Engineer: The target is a rhodanese-like domain-containing protein from Xanthomonas, with this sequence: MSQSHTDEFLRAATDARIRITAVSPGKAKQLVADGAVLLDVREWDEYEAGHIEDAQICSRDHLKDAVSLLSPDKPSLIICYCGGGNQGALAADALQQLGYDQVRSIEGELRQYRKANP

The starting design is an 82-residue helical minibinder: SPRDIFEKLFNEAKKMLEEAEEKGVVKRDVRPYMMYYEILKKREEYFKENLPEELFKKLQNFLETVEKLKEKLKEEEEEERQ

How does it sit on the target?

Analyst: It has no reliable placement, so no contacts can be assigned. All structures and binding outcomes here come from computation, not measurement.

Engineer: Rank I39M with K42E against the starting design, our current lead. Which binds more strongly?

Analyst: The current lead is predicted to. In the binder's second helix, a branched hydrophobe becomes a flexible one and a positive charge turns negative. Neither design docks convincingly, so contacts offer no explanation.

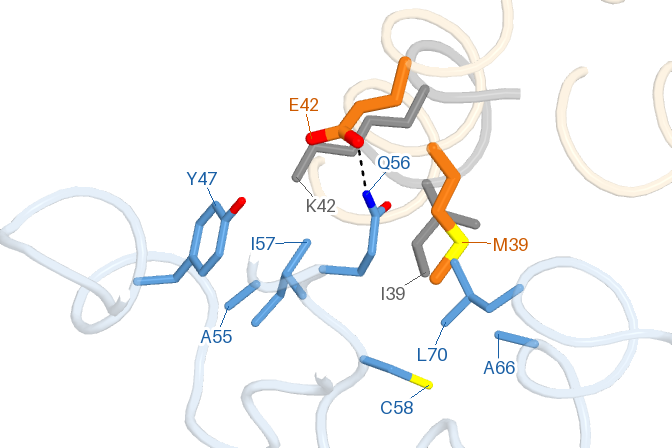
I39M and K42E near target Tyr47, Gln56 and Leu70, with old side chains gray, new ones orange and target residues blue. Throughout, dashed lines are the polar contacts of just the one model drawn; the text follows the consensus of the predictions, so the two can differ.

Engineer: Do E38L and R43Q compromise binding?

Analyst: No, the prediction roughly matches the current lead. Removing two opposite charges from the second helix leaves the placement unresolved, and neither substitution is kept.

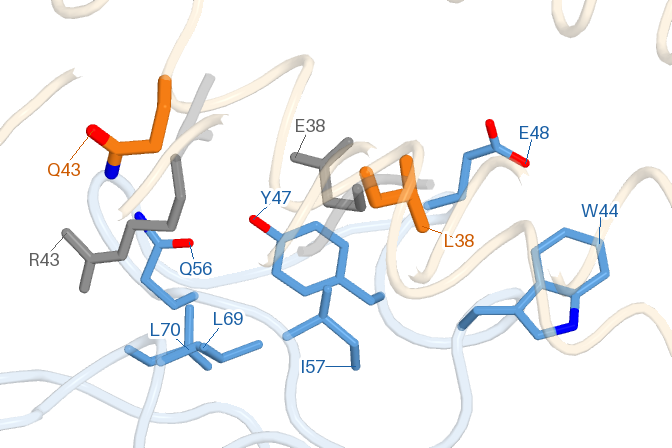
E38L and R43Q with target Trp44, Tyr47, Leu69 and Leu70.

Engineer: Say what R31W, I39V and Y46I do to the interaction.

Analyst: They loosen it in the model. The second helix gains a bulky ring at 31 and smaller side chains at 39 and 46, but without a trustworthy pose I can't single out a cause.

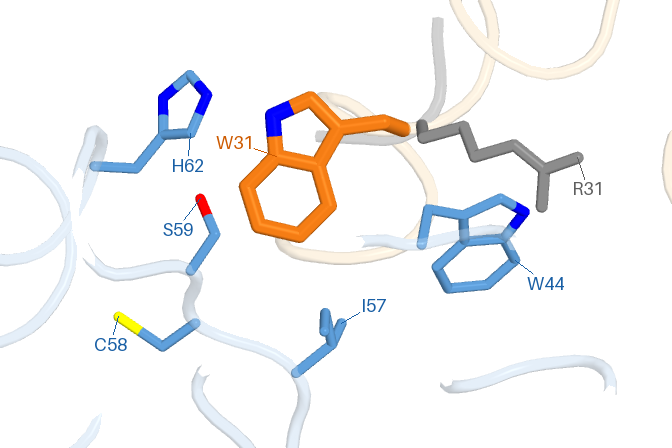
R31W near target Trp44, Ser59 and His62, with the old binder laid onto the new pose.

Engineer: How do M34I and I39Q look for binding?

Analyst: Poor; predicted binding deteriorates. Binder position 34 becomes branched and 39 becomes polar. Losing a hydrophobe could matter, though the complex is too uncertain to show it.

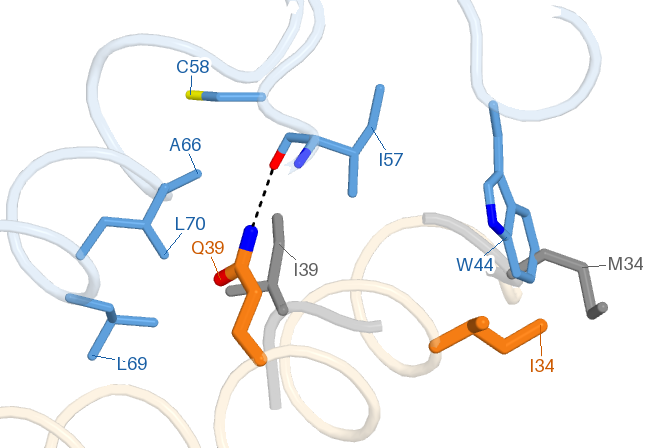
M34I and I39Q with target Trp44, Ile57, Ala66 and Leu70.

Engineer: Which ranks higher, L9I with I39T or the current lead?

Analyst: The current lead, by prediction. The substitution in the first helix only moves a branch, while threonine makes 39 smaller and more polar. There is still no dependable interface to inspect.

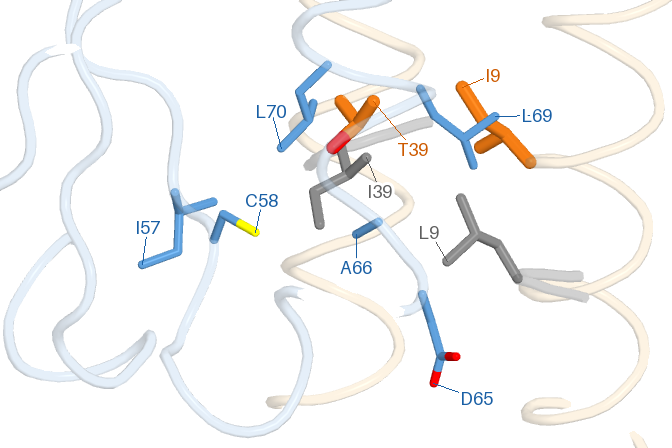
L9I and I39T with target Asp65, Ala66, Leu69 and Leu70.

Engineer: Do Y36D and Y46K weaken binding?

Analyst: Yes, they are expected to. Both replace aromatic rings on the second helix with charges, which are costly to bury. That is only a possible reason, since the binder remains unplaced.

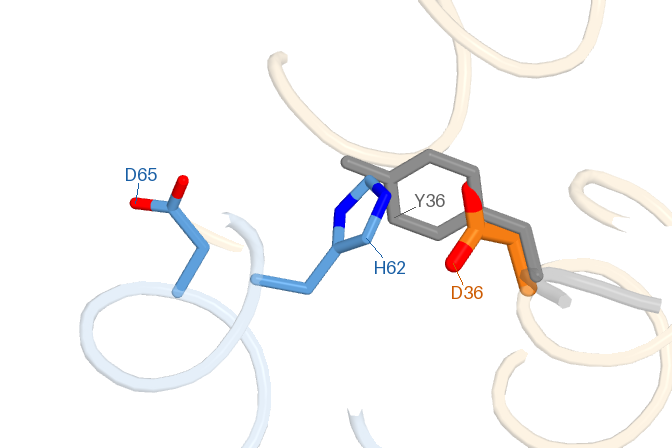
Y36D beside target His62 and Asp65.

Engineer: What do I39L, K42L and R43Q do to the interaction?

Analyst: The computed interaction loosens. The second helix loses two positive charges and changes shape at 39, without finding a clear pose. Every variant so far that replaces Ile39 fares worse, though always alongside other substitutions.

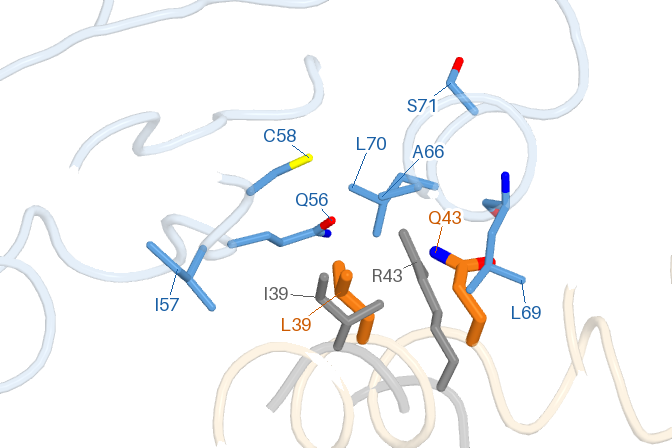
I39L and R43Q with target Gln56, Ala66, Leu69 and Leu70.

Engineer: How about K8H with E38R?

Analyst: Unfavorable; modelled binding falls. The first helix largely loses a positive charge and the second has a charge reversed. The docking is too doubtful to say which matters.

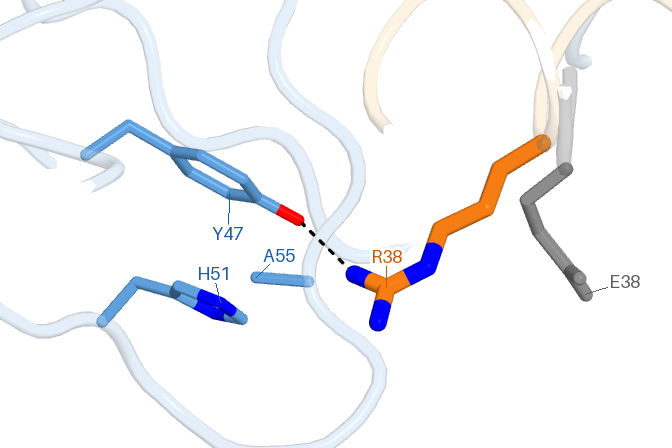
E38R near target Tyr47, His51 and Ala55, with the old binder laid onto the new pose.

Engineer: Rank Y36F, E38D and K42S together against the current lead.

Analyst: The current lead is predicted to bind more strongly. The second helix loses a hydroxyl at 36, reach at 38, and both reach and charge at 42. No reliable contacts explain the result, so the starting design stays.

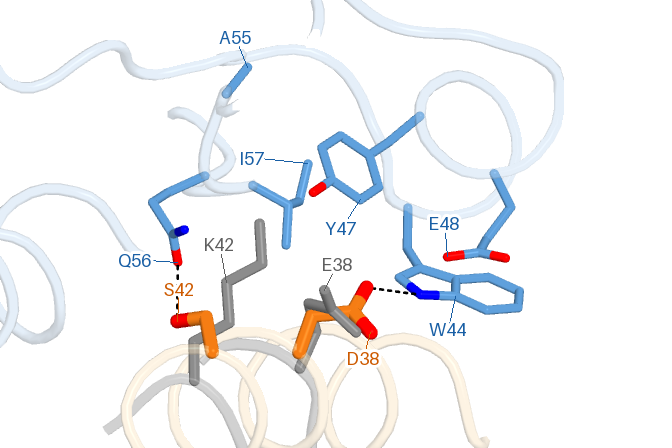
E38D and K42S with target Trp44, Tyr47 and Gln56.

Engineer: Do K8R, E38Q and K57E compromise binding?

Analyst: No, they bring a large predicted improvement, and the binder now has a well-defined pose. Arg8, in its first helix, forms a salt bridge with target Asp65. Gln38, in its second, rests against target Trp44 and Tyr47 and hydrogen-bonds to the latter. Glu57, in its third, makes no lasting contact.

Engineer: Why might that chemistry suit the target?

Analyst: Arginine offers a carboxylate a broader hydrogen-bonding group than lysine does, and a neutral amide is easier than an acid to shelter beside aromatic rings. Both are plausible reasons, but no substitution is isolated. All three enter the new current lead.

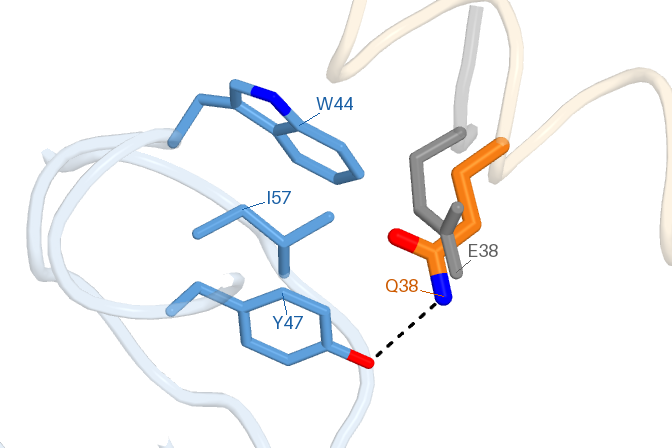
E38Q beside target Trp44, Tyr47 and Ile57.

Engineer: Say what R31F and M34R do to the interaction.

Analyst: They loosen it greatly in the prediction. In the current lead, binder Arg31 and Met34 both lie against target Trp44, and Arg31 forms a salt bridge with target Asp45. The variant gives up that bridge, puts a charge where methionine covered the ring, and loses its defined pose. Either substitution could be responsible.

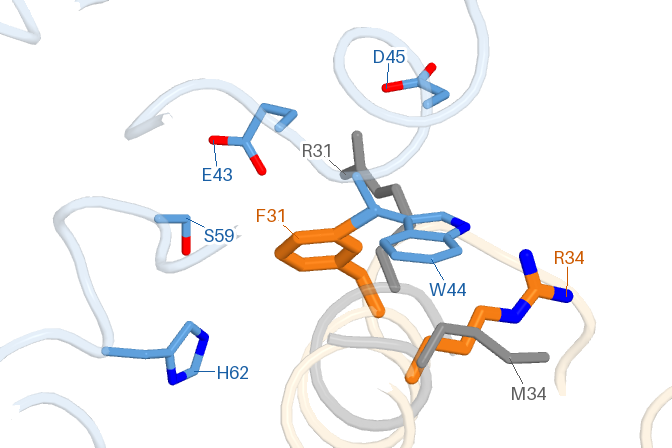
R31F and M34R with target Glu43, Trp44, Asp45 and His62.

Engineer: How do K42Y and Y46L look?

Analyst: Very poor; predicted binding drops sharply. Binder Lys42 only grazes target Gln56, while binder Tyr46 leans on target Pro72. In the variant, the pose changes and neither replacement keeps a steady contact. Aromatic rings pair well with proline, so losing that one may hurt, but the bulk added at 42 could too.

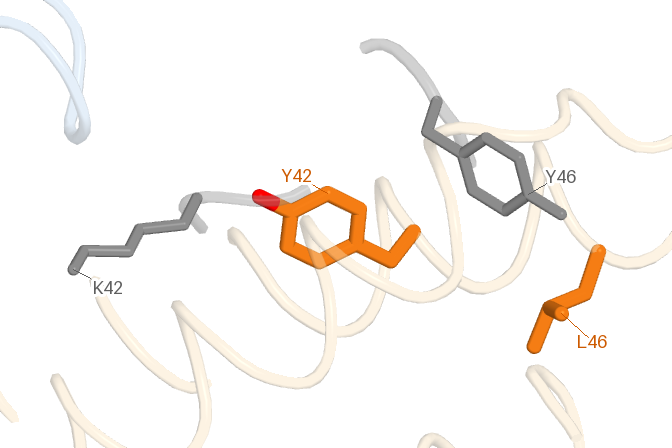
K42Y and Y46L, with the old binder laid onto the new pose and no target residue close enough to draw.

Engineer: Which binds more strongly, P2L with R31F or the current lead?

Analyst: The variant appears stronger in the model, and becomes the current lead. Leu2, at the start of the binder's first helix, brushes target Leu69, where proline had no steady contact. Phe31 still lies against target Trp44 and Asp45, without arginine's salt bridge, and ring against ring may compensate. Since R31F is acceptable here, M34R is the likelier cause of the earlier collapse, although P2L also differs.

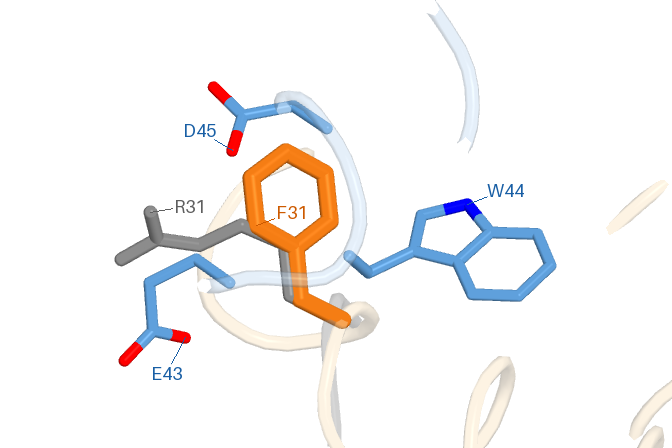
R31F beside target Glu43, Trp44 and Asp45.

Engineer: Do Y36F and R43Q cost any binding?

Analyst: No, predicted binding improves, and both are carried forward. Binder Phe36 loses tyrosine's hydrogen bond to target His62 but stays against His62, Asp65, Ala66 and Leu69. Binder Gln43, like the arginine before it, hydrogen-bonds to the backbone of target Leu69 and touches Leu70.

Engineer: Then what might account for the difference?

Analyst: The second helix seems to settle differently. Binder Gln38 and Lys42 gain hydrogen bonds to target Gln56, while binder Phe31 leaves target Asp45 and binder Met35 leaves target Ser59 and Ala66. Less polar side chains may also suit this leucine-rich patch. Both substitutions appeared in earlier variants that brought no gain, so any benefit probably depends on context.

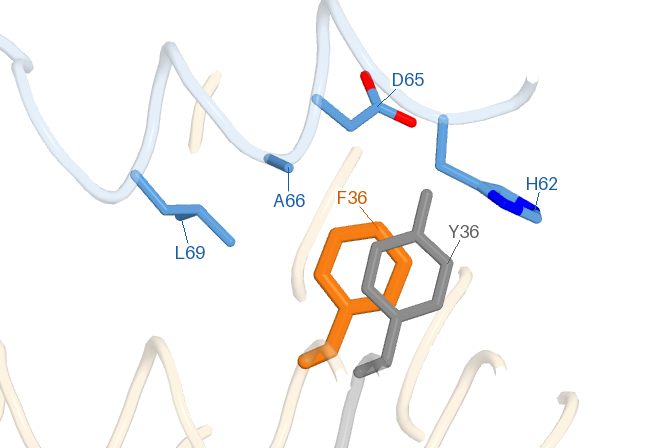
Y36F with target His62, Asp65, Ala66 and Leu69.

Engineer: What do D4E and N11E do to the interaction?

Analyst: Nothing notable; the computed interaction holds. These positions in the first helix have no steady target contact before or after, which probably explains it. The current lead stays.

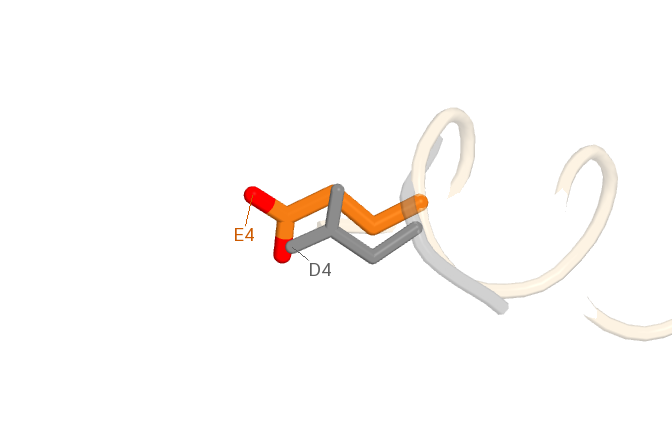
D4E, with no target residue close enough to draw.

Engineer: How do R8N and F36Y look for binding?

Analyst: Poor; it deteriorates in the prediction. Binder Asn8 is short and neutral, and the salt bridge to target Asp65 disappears. Binder Tyr36 keeps target His62, Ala66 and Leu69 but loses Asp65. Binder Ile5 also lets go of Asp65, Phe6 of Leu69, and Gln38 of its bond to Gln56. Binder Phe31 and Met35 regain target Asp45 and Ser59, apparently not enough. I infer a weaker hold by the first helix, though the restored hydroxyl may share the blame.

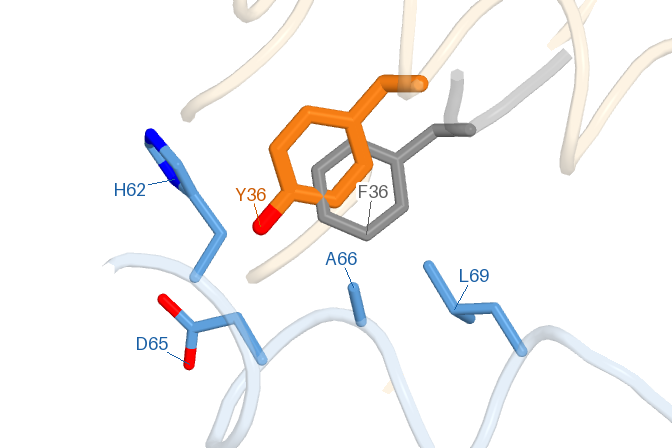
F36Y with target His62, Asp65, Ala66 and Leu69.

Engineer: Rank F31L, Q38E and I39V together against the current lead.

Analyst: The current lead is predicted to bind far more strongly. Binder Leu31 still meets target Trp44, but without an aromatic face. Binder Glu38 lies against Trp44 and lacks glutamine's hydrogen bond to target Gln56, consistent with a carboxylate being unable to donate one. The smaller binder Val39 keeps target Leu69 and Leu70 but no longer reaches Gln56 or Ala66. Any of these changes could contribute.

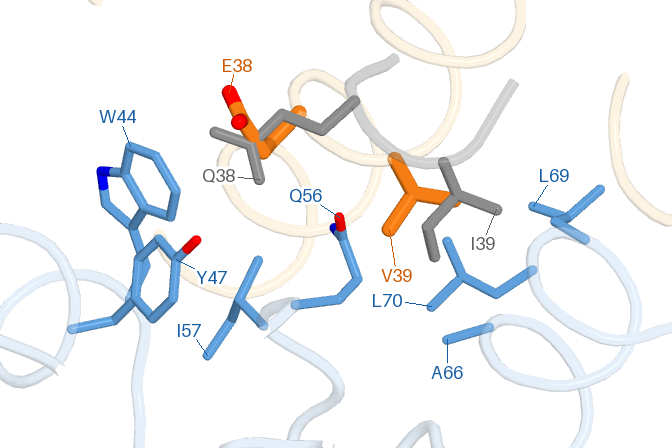
Q38E and I39V with target Trp44, Gln56, Ala66, Leu69 and Leu70.

Engineer: Which design comes out best overall?

Analyst: The one carrying P2L, K8R, R31F, Y36F, E38Q, R43Q and K57E. It is predicted to bind far better than the start, with a confidently modelled interface. Its sequence is: SLRDIFERLFNEAKKMLEEAEEKGVVKRDVFPYMMFYQILKKQEEYFKENLPEELFEKLQNFLETVEKLKEKLKEEEEEERQ

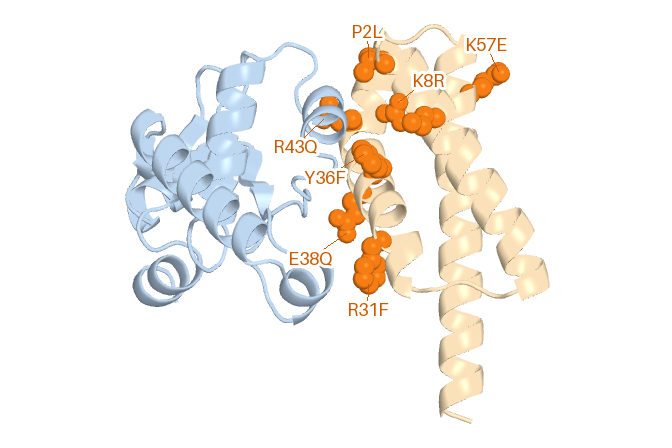
The final complex, with the target pale blue, the binder pale orange and side chains that differ from the start as orange spheres.

Engineer: What does this target want from a binder?

Analyst: The predictions favor a hydrophobic helical face edged by polar contacts. Target Leu69 is central, meeting binder Ile5, Phe6, Phe36, Ile39, Leu40 and Phe47. Position 36 seems to suit a plain aromatic ring, and 39 an isoleucine spanning target Gln56, Ala66, Leu69 and Leu70. Binder Phe31 and Met34 cover target Trp44, while binder Pro32 and Met35 meet target His62.

Around that core, they favor arginine at binder position 8 for target Asp65, and hydrogen-bond donors at 38 and 42 for target Gln56. Glutamine at 43 reaches the backbone of target Leu69, and tyrosine at 46 rests on target Pro72 and hydrogen-bonds to Asp73.

Engineer: And what should a binder avoid?

Analyst: The predictions disfavor replacing Ile39, putting a charge at 34 or 36, returning to an acid at 38, and giving up Arg8 or the ring at 46. Substitutions always come in groups here, so each preference is an inference about that position.